The target is the chi subunit of DNA polymerase III from an alphaproteobacterium, possibly a single domain of it. In bacteria, chi belongs to the clamp-loader assembly of the replication machinery. The binder is a helical miniprotein of 94 residues. All structures and outcomes here are computed, not measured, and the predicted effects on binding may be mistaken.

Target sequence: MGEARFYHLTRSGQDAVLAQLLPRSLQSGWHVVVRGCDSARLDHIDRMLWLGAEEGFLPHGLAGGPNDALQPILLTTGTDRPNGAQCLMCIDGAPVEPEEARGLERVCVIFDGSDPAARDVARDQWRRLTGAGIAAEYWSEESGRWQKKAESAARPTGGDAG

Starting binder sequence: DRYIDKLLWMRDFLEELIRNFPEISEEIRELWKKVSKDIREEIRERYEDLDREEREEALIKYKKALNKILVLLYHEANQDSPAWREFLERLRRR

The two are predicted to dock like this:
């Protein structure tokens, strides 16, 4: 059964949050897809991930290469998960359906807290996922550190009406 | 000023890989030789002639090659191998 986490960005940039979440996801034994809407944004993230670590590197690739199925982290504007990802990180309002979320170990919805449109999209996604009975947590860094501000418990899928 | 440290790390990573997986396929070994040679040449040539952009492009190129080696090795390795799991654990600590 999937679990969703919503990250309301106020202090950290998206790059910094991804740089924290991606290594932790690999440590959990997961493959990850980072799903975005803008290829230029994903190109920037790709470059940041190669250059960010002084020692080591975070294994990843942009989707569409010959080794997609083997990459532990894929960056894509598509909706498939060719690497069999257990964790989906949605940025910039990228979509996830409740049925997809149920099949995953974790869905992270990461959004710009300073952008009213981004907040509205995230709120709608929260309602869709929790209305479908998917457990969800809402995290904010407004206080200066990441704190859980809200949660919704998982509910059985006894019906489709949410 | 941090560029040399990153090159040295990648050199040491490649040497450790061979020690832990001495029986790698010809494909992986050829890639390993190419990347190792390029990194060692950059260290010897004193990289000081590269500007920031050139250094960044080189790091990206080398890390992509290391990533390809890891992906291919992961595909070839017995995933239940104690050696493979131990190597990955050390990589995660860095």
């Amino acid at each position: 059964m999937g679990e969703a986490r919503f990250y309301h960005l106020t202090r950290s940039g998206q790059d910094a949050v991804l740089a924290q979440l991606l290594p932790r996801s690999l440590q959990s034994g997961w493959h990850v897809v980072v799903r975005g809407c803008d290829s230029a944004r994903l190109d920037h993230i790709d470059r940041m991930l190669w250059l960010g670590a002084e020692e080591g590197f975070l294994p990843h690739g942009l989707a569409g290469g010959p080794n997609d199925a083997l990459q532990p982290i894929l960056l894509t504007t598509g909706t498939d998960r060719p690497n069999g990802a257990q964790c989906l990180m949605c940025i910039d309002g990228a979509p996830v359906e409740p049925e997809e979320a149920r099949g995953l170990e974790r869905v992270c919805v990461i959004f710009d807290g300073s952008d009213p449109a981004a907040r509205d999209v995230a709120r709608d996604q929260w309602r869709r996922l929790t209305g479908a009975g998917i457990a969800a947590e809402y995290w904010s860094e407004e206080s200066g550190r990441w704190q859980k501000k809200a949660e919704s418990a998982a509910r059985p899928t006894g019906g489709d009406a949410g | 000023d941090r560029y040399i440290d990153k090159l040295l790390w990648m050199r040491d990573f490649l040497e450790e890989l061979i020690r832990n997986f001495p029986e790698i396929s010809e494909e992986i070994r050829e890639l390993w030789k190419k990347v190792s040679k390029d990194i060692r040449e950059e260290i010897r040539e004193r990289y000081e002639d590269l500007d920031r952009e050139e250094r960044e492009e080189a790091l990206i190129k080398y890390k992509k090659a290391l990533n390809k080696i890891l992906v291919l090795l992961y595909h070839e390795a017995n995933q239940d191998s104690p050696a493979w799991r131990e190597f990955l654990e050390r990589l995660r600590r860095r």

The site combines helical residues with neighbouring loops. Trp50, Leu51, Phe57, Pro59 and Leu70 of the target offer nonpolar surface. Around them lie acidic Asp46, Glu54 and Glu55, basic Arg47, and polar Asn67 and Gln71. The starting binder meets this surface mainly through its helices 1 and 3. The starting design is the first current lead, and each candidate below is compared with the current lead at that point.

## K6R, L59S and V71I

The first candidate carries three mutations. On helix 1, Lys6 packs against the target's Glu54. On helix 3, Leu59 only grazes the target's Leu51, while Val71 packs against its Asn67 and Leu70.

The candidate comes out behind in the prediction, so the starting design remains the current lead. Arg6 now hydrogen-bonds to the backbone of the target's Ala53, and Ile71 adds contact with Gln71. Binder Arg2, however, loses its salt bridge with Glu54. That loss may contribute, but the three mutations cannot be separated here.

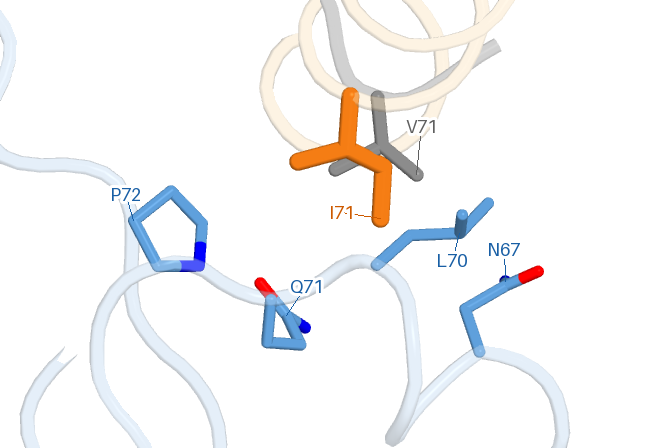
Close-up of V71I beside the target's Asn67, Leu70, Gln71 and Pro72, with the old side chain gray, the new one orange and target residues blue. Only one of the repeated predictions is pictured each time, with dashes for its possible hydrogen bonds; a bond that most other predictions lack is treated as absent in the text.

## V71I alone

Here V71I stands by itself on the starting design. Val71 sits on helix 3 against the target's Asn67 and Leu70, and isoleucine is a slightly larger nonpolar side chain.

This candidate comes out ahead in the prediction and becomes the current lead. Ile71 keeps both contacts. Elsewhere, binder Leu91 gains packing on the target's Phe57 while Trp9 loses it. The likely reason is that the extra carbon adds nonpolar surface beside Leu70 without introducing polarity.

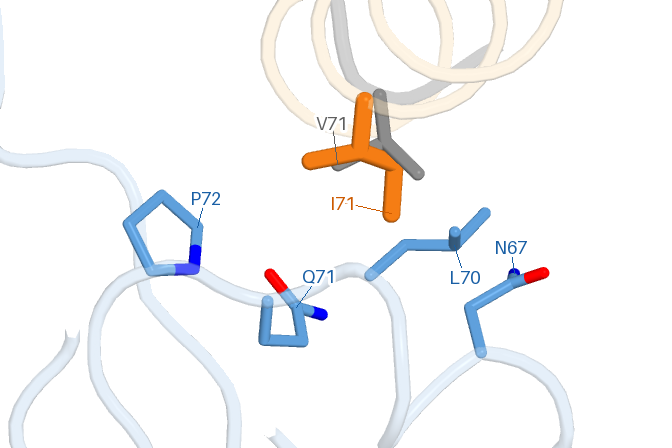
Close-up of V71I near the target's Asn67, Leu70, Gln71 and Pro72.

## K6A, L73V and P82S

This candidate shortens Lys6, which packs on the target's Glu54, to alanine. It also changes Leu73 on helix 3 and Pro82 on helix 4, neither of which has a steady target contact.

The combination comes out ahead in the prediction, and all three mutations are carried forward in the new current lead. Ala6 still packs on Glu54, and binder Arg2 now does too. Trp9 and Phe13 of the binder pack on the target's Phe57, although Leu91 leaves it. The smaller Ala6 may leave more room for its neighbours, but no single mutation can be credited.

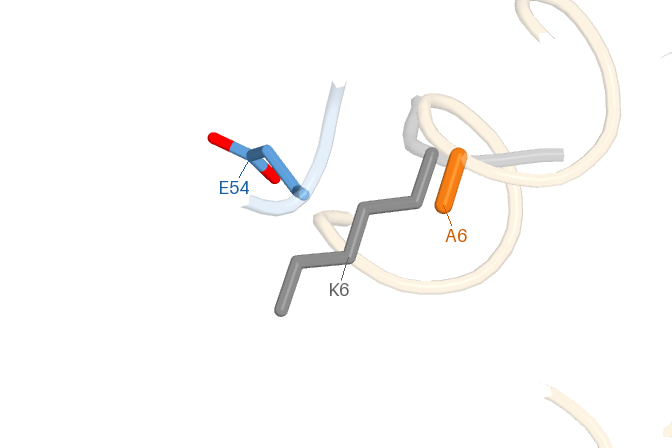
Close-up of K6A beside the target's Glu54.

## D5I, E56F and H75I

Three positions become more hydrophobic. Asp5 on helix 1 lies close to the target's Glu54, a like charge. Glu56 on helix 3 forms a salt bridge with the target's Arg47 and packs on its Leu51. His75, also on helix 3, packs on the target's Leu70.

The candidate comes out behind in the prediction, and the current lead stands. Ile5 packs on Glu54 and Glu55, Phe56 keeps only Leu51, and Ile75 keeps Leu70. Losing the charge pairing with Arg47 is a plausible cost, since phenylalanine cannot replace it, but the shared result does not isolate that effect.

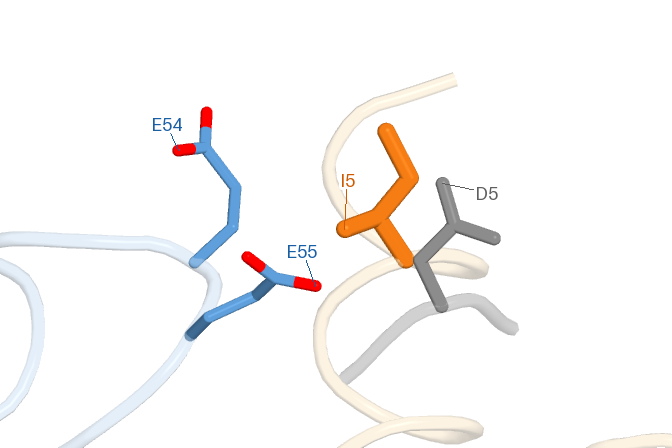
Close-up of D5I beside the target's Glu54 and Glu55.

## N67R

This candidate tests one residue in the middle of the interface. Binder Asn67, on helix 3, packs on the target's Trp50, Phe57 and Pro59. Its side chain also hydrogen-bonds to the backbone of His60 and to Gln71.

N67R comes out far behind in the prediction, so asparagine stays in the current lead. Arg67 retains the packing and the bond to the His60 backbone, but the hydrogen bond to Gln71 disappears. Arginine is also larger and charged, which probably suits this contact-rich position less well than compact, neutral asparagine.

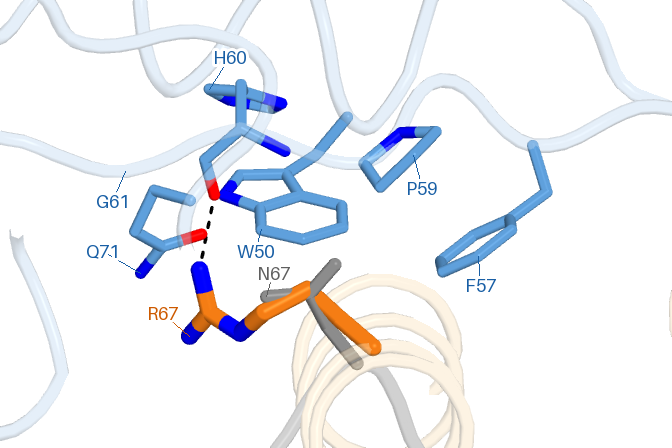
Close-up of N67R among the target's Trp50, Phe57, Pro59, His60, Gly61 and Gln71.

## A83V

Ala83 lies on helix 4 and has no steady contact with the target. The mutation adds a modest amount of nonpolar bulk.

The candidate comes out level with the current lead in the prediction, and the lead is kept. Val83 makes no steady target contact either. With both side chains away from the interface, the small effect is unsurprising.

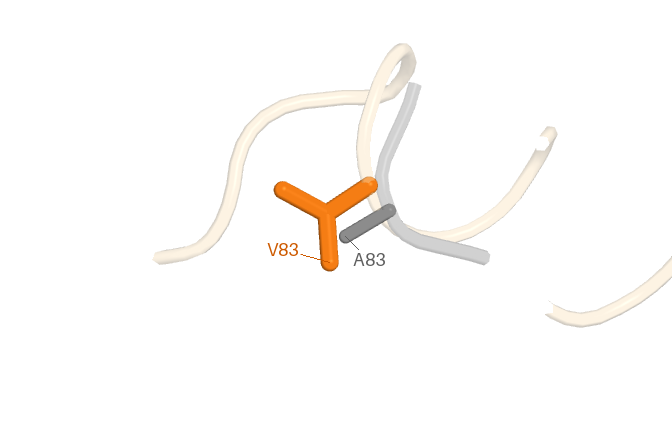
Close-up of A83V, with no target residue near enough to be drawn.

## D5Y, W9M and I71N

Two mutations fall on helix 1 and one on helix 3. Asp5 sits near the like-charged Glu54 of the target. Trp9 packs on the target's Glu55, Gly56 and Phe57, and Ile71 packs on its Asn67, Leu70 and Gln71.

The candidate comes out far behind in the prediction and is not carried forward. Tyr5 gains packing on Glu55, but Met9 keeps only Glu55, and Asn71 keeps only the target's Asn67. Replacing nonpolar isoleucine with polar asparagine probably weakens the fit to Leu70. The loss of Trp9's aromatic surface may matter as well; the two effects remain entangled.

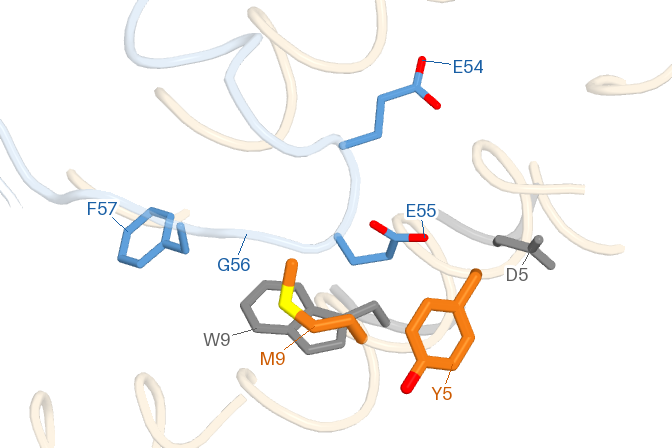
Close-up of W9M and D5Y near the target's Glu54, Glu55, Gly56 and Phe57.

## R85K

Arg85, on helix 4, packs on the target's Leu26 and Gln27. Lysine preserves the positive charge.

In the prediction, this candidate comes out level with the current lead, which stays in place. Lys85 keeps Gln27 but gives up Leu26, while binder Arg2 forms a salt bridge with the target's Glu54. The conserved charge and surviving contact are consistent with an edge position that tolerates either residue.

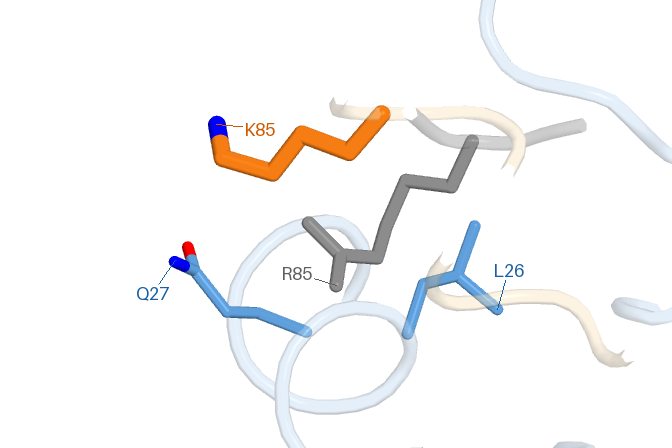
Close-up of R85K beside the target's Leu26 and Gln27.

## I60V

Ile60 faces the target from helix 3, packing on Arg47, Trp50 and Leu51. Valine is also nonpolar but slightly smaller.

The candidate comes out level in the prediction, so isoleucine remains in the current lead. Val60 still packs on Trp50 and Leu51 but no longer on Arg47. Binder Leu59 gains packing on Leu51, while Lys63 loses it on Phe57. Valine's similar nonpolar character probably preserves most of what this position contributes.

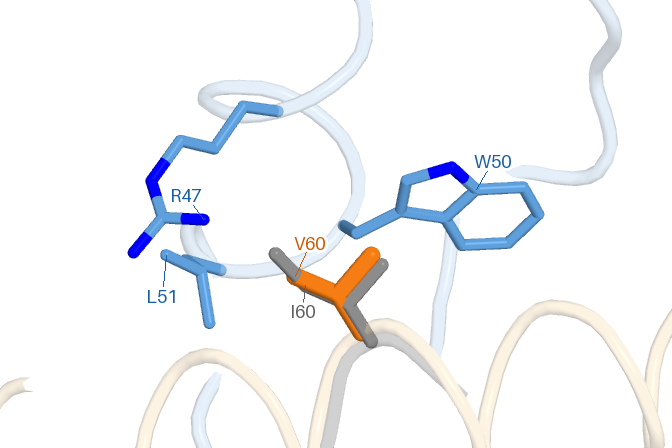
Close-up of I60V beside the target's Arg47, Trp50 and Leu51.

## E56K and A58F

Both mutations are on helix 3. Glu56 forms a salt bridge with the target's Arg47 and packs on Leu51; E56K reverses its charge. Ala58 has no steady target contact, and A58F replaces it with a large aromatic residue.

The pair comes out ahead in the prediction and becomes the current lead. Lys56 keeps Leu51 but loses the salt bridge, and Phe58 still has no steady target contact. Elsewhere, binder Arg2 adds a salt bridge with Glu55 and Tyr3 packs on Glu54, whereas Trp9 loses its contacts with Glu55 and Gly56. The contacts do not clearly explain the gain, nor do they show which mutation is responsible.

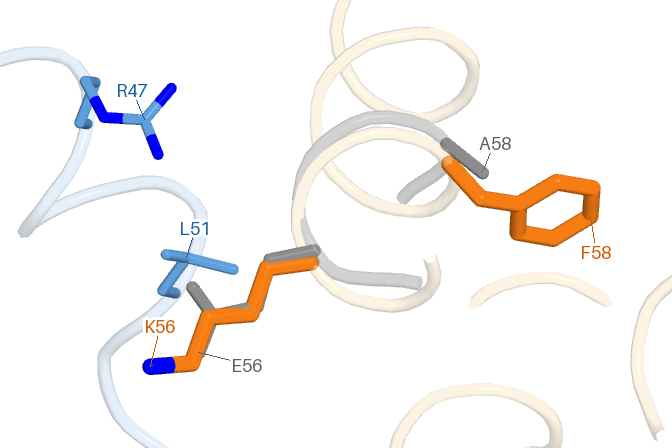
Close-up of E56K and A58F, with the target's Arg47 and Leu51.

## W9F, K63R and K68V

In the current lead, Trp9 on helix 1 no longer has a steady target contact. Lys63, on helix 3, hydrogen-bonds to the backbone of the target's Trp50 and Gly56 and packs on Trp50 and Phe57. Nearby, Lys68 just grazes the target's Asn67.

This candidate comes out far behind in the prediction, leaving the current lead unchanged. The model finds no reliable placement for the altered binder, so its new contacts cannot be read. The cause therefore stays open, and none of the three mutations can be singled out.

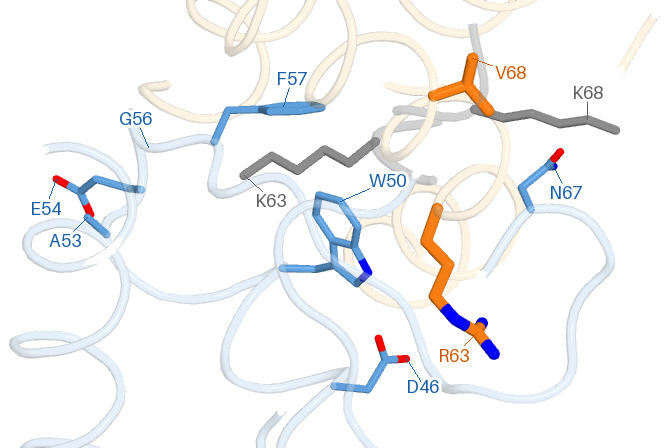
K63R and K68V laid onto the earlier design's pose, near the target's Asp46, Trp50, Ala53, Glu54, Gly56, Phe57 and Asn67.

## K56R and K64R

Two helix 3 lysines become arginines. Lys56 packs on the target's Leu51. Lys64 forms a salt bridge with Asp46 and packs on Trp50.

The candidate comes out behind in the prediction, and both lysines stay. Arg56 keeps Leu51, and Arg64 keeps both of its contacts but now lies near the target's like-charged Arg47. Binder Arg2 also loses its salt bridge with Glu55, and Ser81 its packing on Gly29. Repulsion between Arg64 and Arg47 is one possible cause, though the mutations are not separated.

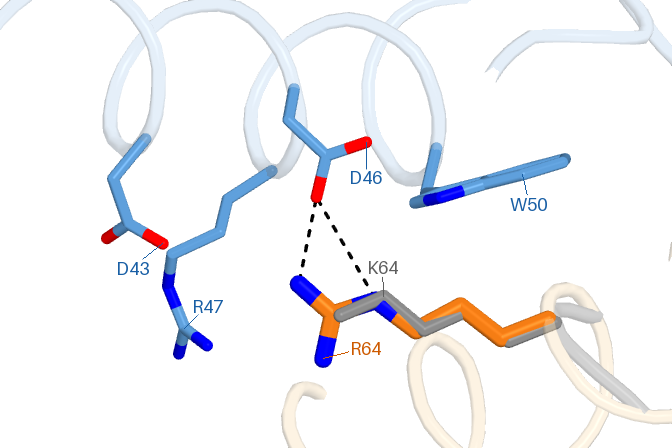
Close-up of K64R near the target's Asp43, Asp46, Arg47 and Trp50.

## R2Y and H75N

Arg2, near the start of helix 1, forms salt bridges with the target's Glu54 and Glu55. His75 on helix 3 packs on the target's Leu70. This candidate replaces them with tyrosine and asparagine.

It comes out far behind in the prediction, so the current lead holds. Tyr2 makes only slight contact with Leu51, Gly52 and Ala53, while Asn75 still packs on Leu70. Binder Tyr3 and Ala6 also lose their contacts with the two glutamates. Neutral tyrosine cannot replace arginine's charge pairing, a likely part of the deficit.

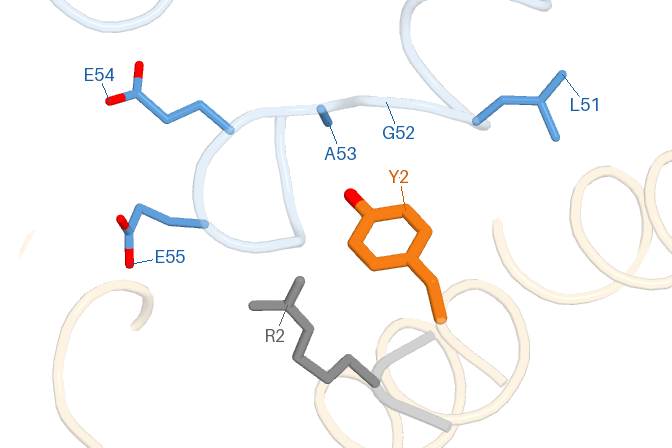
Close-up of R2Y beside the target's Leu51, Gly52, Ala53, Glu54 and Glu55.

## K63R and L70Y

Both mutations are on helix 3. Lys63 hydrogen-bonds to the backbone of the target's Trp50 and Gly56 and packs on Trp50 and Phe57. Binder Leu70 has only a marginal contact with the target's Pro59.

The candidate comes out far behind in the prediction and is set aside. Yet Arg63 adds a hydrogen bond to the Ala53 backbone, and Tyr70 packs on Phe57 and Pro59. Against this, Arg63 loses Phe57 and binder Arg2 loses its salt bridge with Glu55. The larger side chains may disturb the surrounding fit, but the contacts alone do not settle the matter.

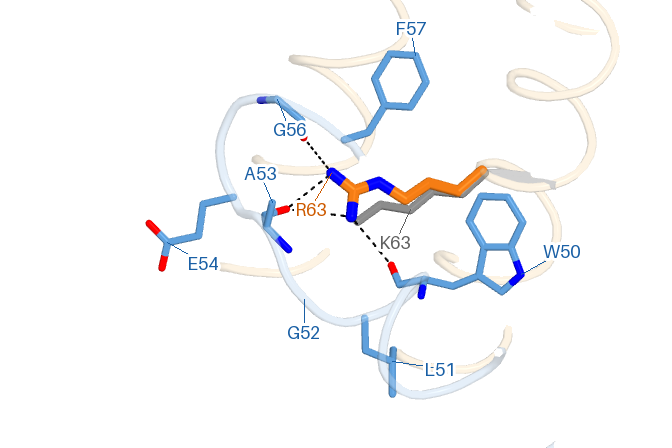
Close-up of K63R among the target's Trp50, Leu51, Gly52, Ala53, Glu54, Gly56 and Phe57.

## R2Y, N67L and H75W

This candidate changes three contacting residues. Arg2 pairs with the target's Glu54 and Glu55, and His75 packs on its Leu70. Asn67 packs on Trp50, Phe57 and Pro59 while hydrogen-bonding to the His60 backbone and to Gln71.

The combination comes out far behind in the prediction, and the current lead stays. No dependable placement emerges, so the new contacts are unknown. Leucine's side chain cannot form the hydrogen bonds made by Asn67, a probable handicap, but the other two mutations may also contribute.

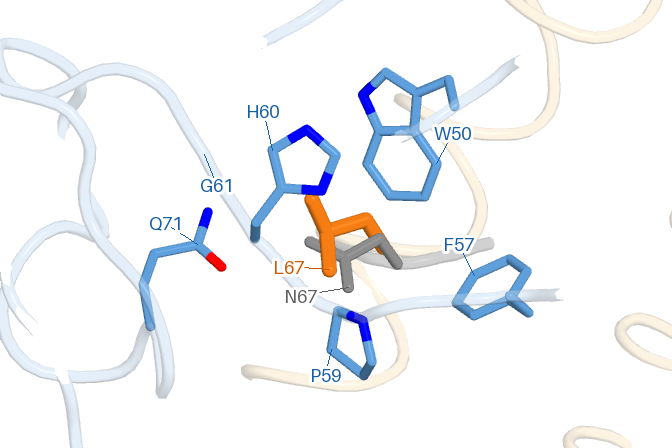
N67L laid onto the earlier design's pose, near the target's Trp50, Phe57, Pro59, His60, Gly61 and Gln71.

## R2P, E57D and W84L

Arg2 again starts from its salt bridges with the target's Glu54 and Glu55. Glu57 on helix 3 forms one with Arg47. On helix 4, Trp84 packs on the target's Pro59 and Pro72.

The candidate comes out far behind in the prediction; none of its mutations is kept. Pro2 has no steady target contact, Asp57 retains the Arg47 salt bridge, and Leu84 retains only Pro72. Binder Asn67 also loses its bond to the His60 backbone. Removing the charge at position 2 and the aromatic surface at position 84 may both hurt, but their shares are unknown.

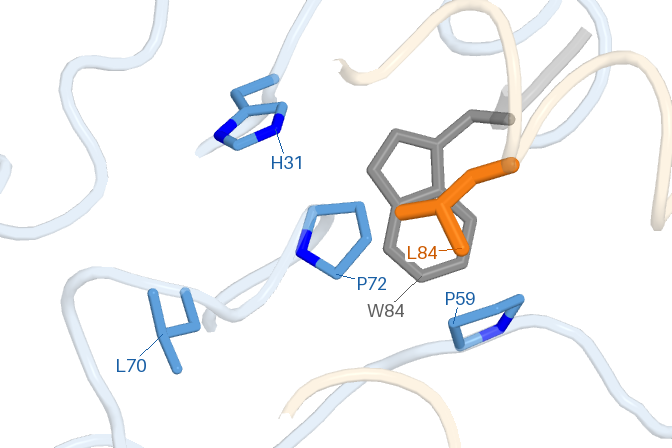
Close-up of W84L beside the target's His31, Pro59, Leu70 and Pro72.

## R2Q, K63R and F87L

Arg2 pairs with the target's Glu54 and Glu55, and Lys63 hydrogen-bonds to the Trp50 and Gly56 backbone while packing on Trp50 and Phe57. Phe87, on helix 4, packs on Phe57 and Pro59.

This candidate comes out behind in the prediction, and the current lead is retained. Gln2 packs on Glu54 without a salt bridge. Arg63 gains a bond to the Ala53 backbone but loses Phe57, and Leu87 merely skims Pro59. Lost charge pairing and reduced aromatic contact are plausible contributors, but the bundle does not rank them.

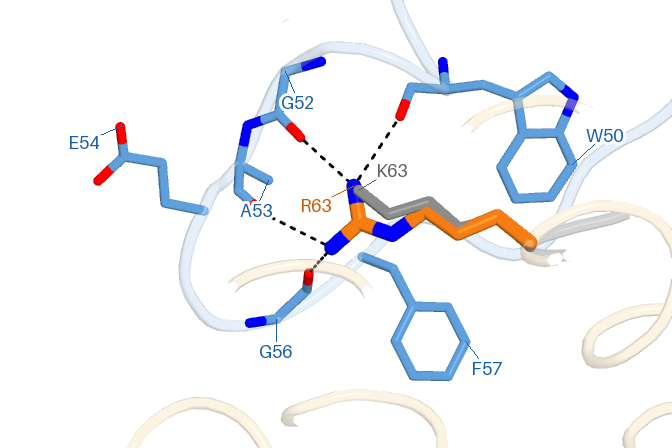
Close-up of K63R near the target's Trp50, Gly52, Ala53, Glu54, Gly56 and Phe57.

## The best design and what the target wants

The overall best is the lead established by E56K and A58F, which also carries K6A, V71I, L73V and P82S. It comes out far ahead of the starting design in the prediction, with a confidently modelled interface.

Final binder sequence: DRYIDALLWMRDFLEELIRNFPEISEEIRELWKKVSKDIREEIRERYEDLDREERKEFLIKYKKALNKILILVYHEANQDSSAWREFLERLRRR

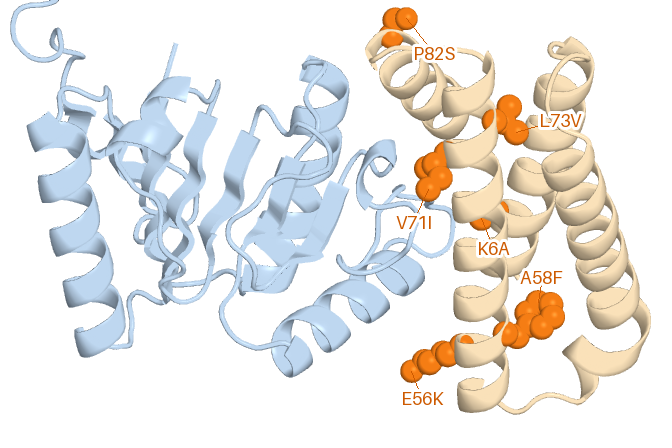
The whole final complex, with the target pale blue, the binder pale orange and side chains that differ from the start shown as orange spheres.

The predictions favor a binder whose helix 3 carries the centre of the interface. Position 67 gives the clearest lesson: compact, neutral asparagine combines packing with hydrogen bonds, and arginine alone is strongly disfavored. Leucine also fails there, though in a bundle. Position 71 favors a nonpolar side chain, with isoleucine ahead of valine when tested alone. Position 60 accepts either isoleucine or valine against Trp50 and Leu51.

Lysine looks preferable at position 63, where every candidate with arginine falls behind, but always alongside other mutations. Lysine at 64 can pair with Asp46 while packing on Trp50; the case against arginine there is also shared. At position 56, lysine belongs to a successful pair despite losing a salt bridge, so simple charge matching is not a sufficient guide.

Around the edges, arginine at position 2 suits the acidic Glu54 and Glu55, and its tyrosine, proline and glutamine replacements all occur in losing combinations. Its salt bridge comes and goes among the models, however, and does not guarantee a better outcome. Aromatic residues at 84 and 87 fit the surface around Pro59, with the same caution about bundled evidence. Position 85 tolerates arginine or lysine.

The features to avoid are a bulky charge at 67, loss of nonpolar character at 71 and, more tentatively, loss of positive charge at 2. An added contact is not enough by itself: several candidates gain one and still fall behind.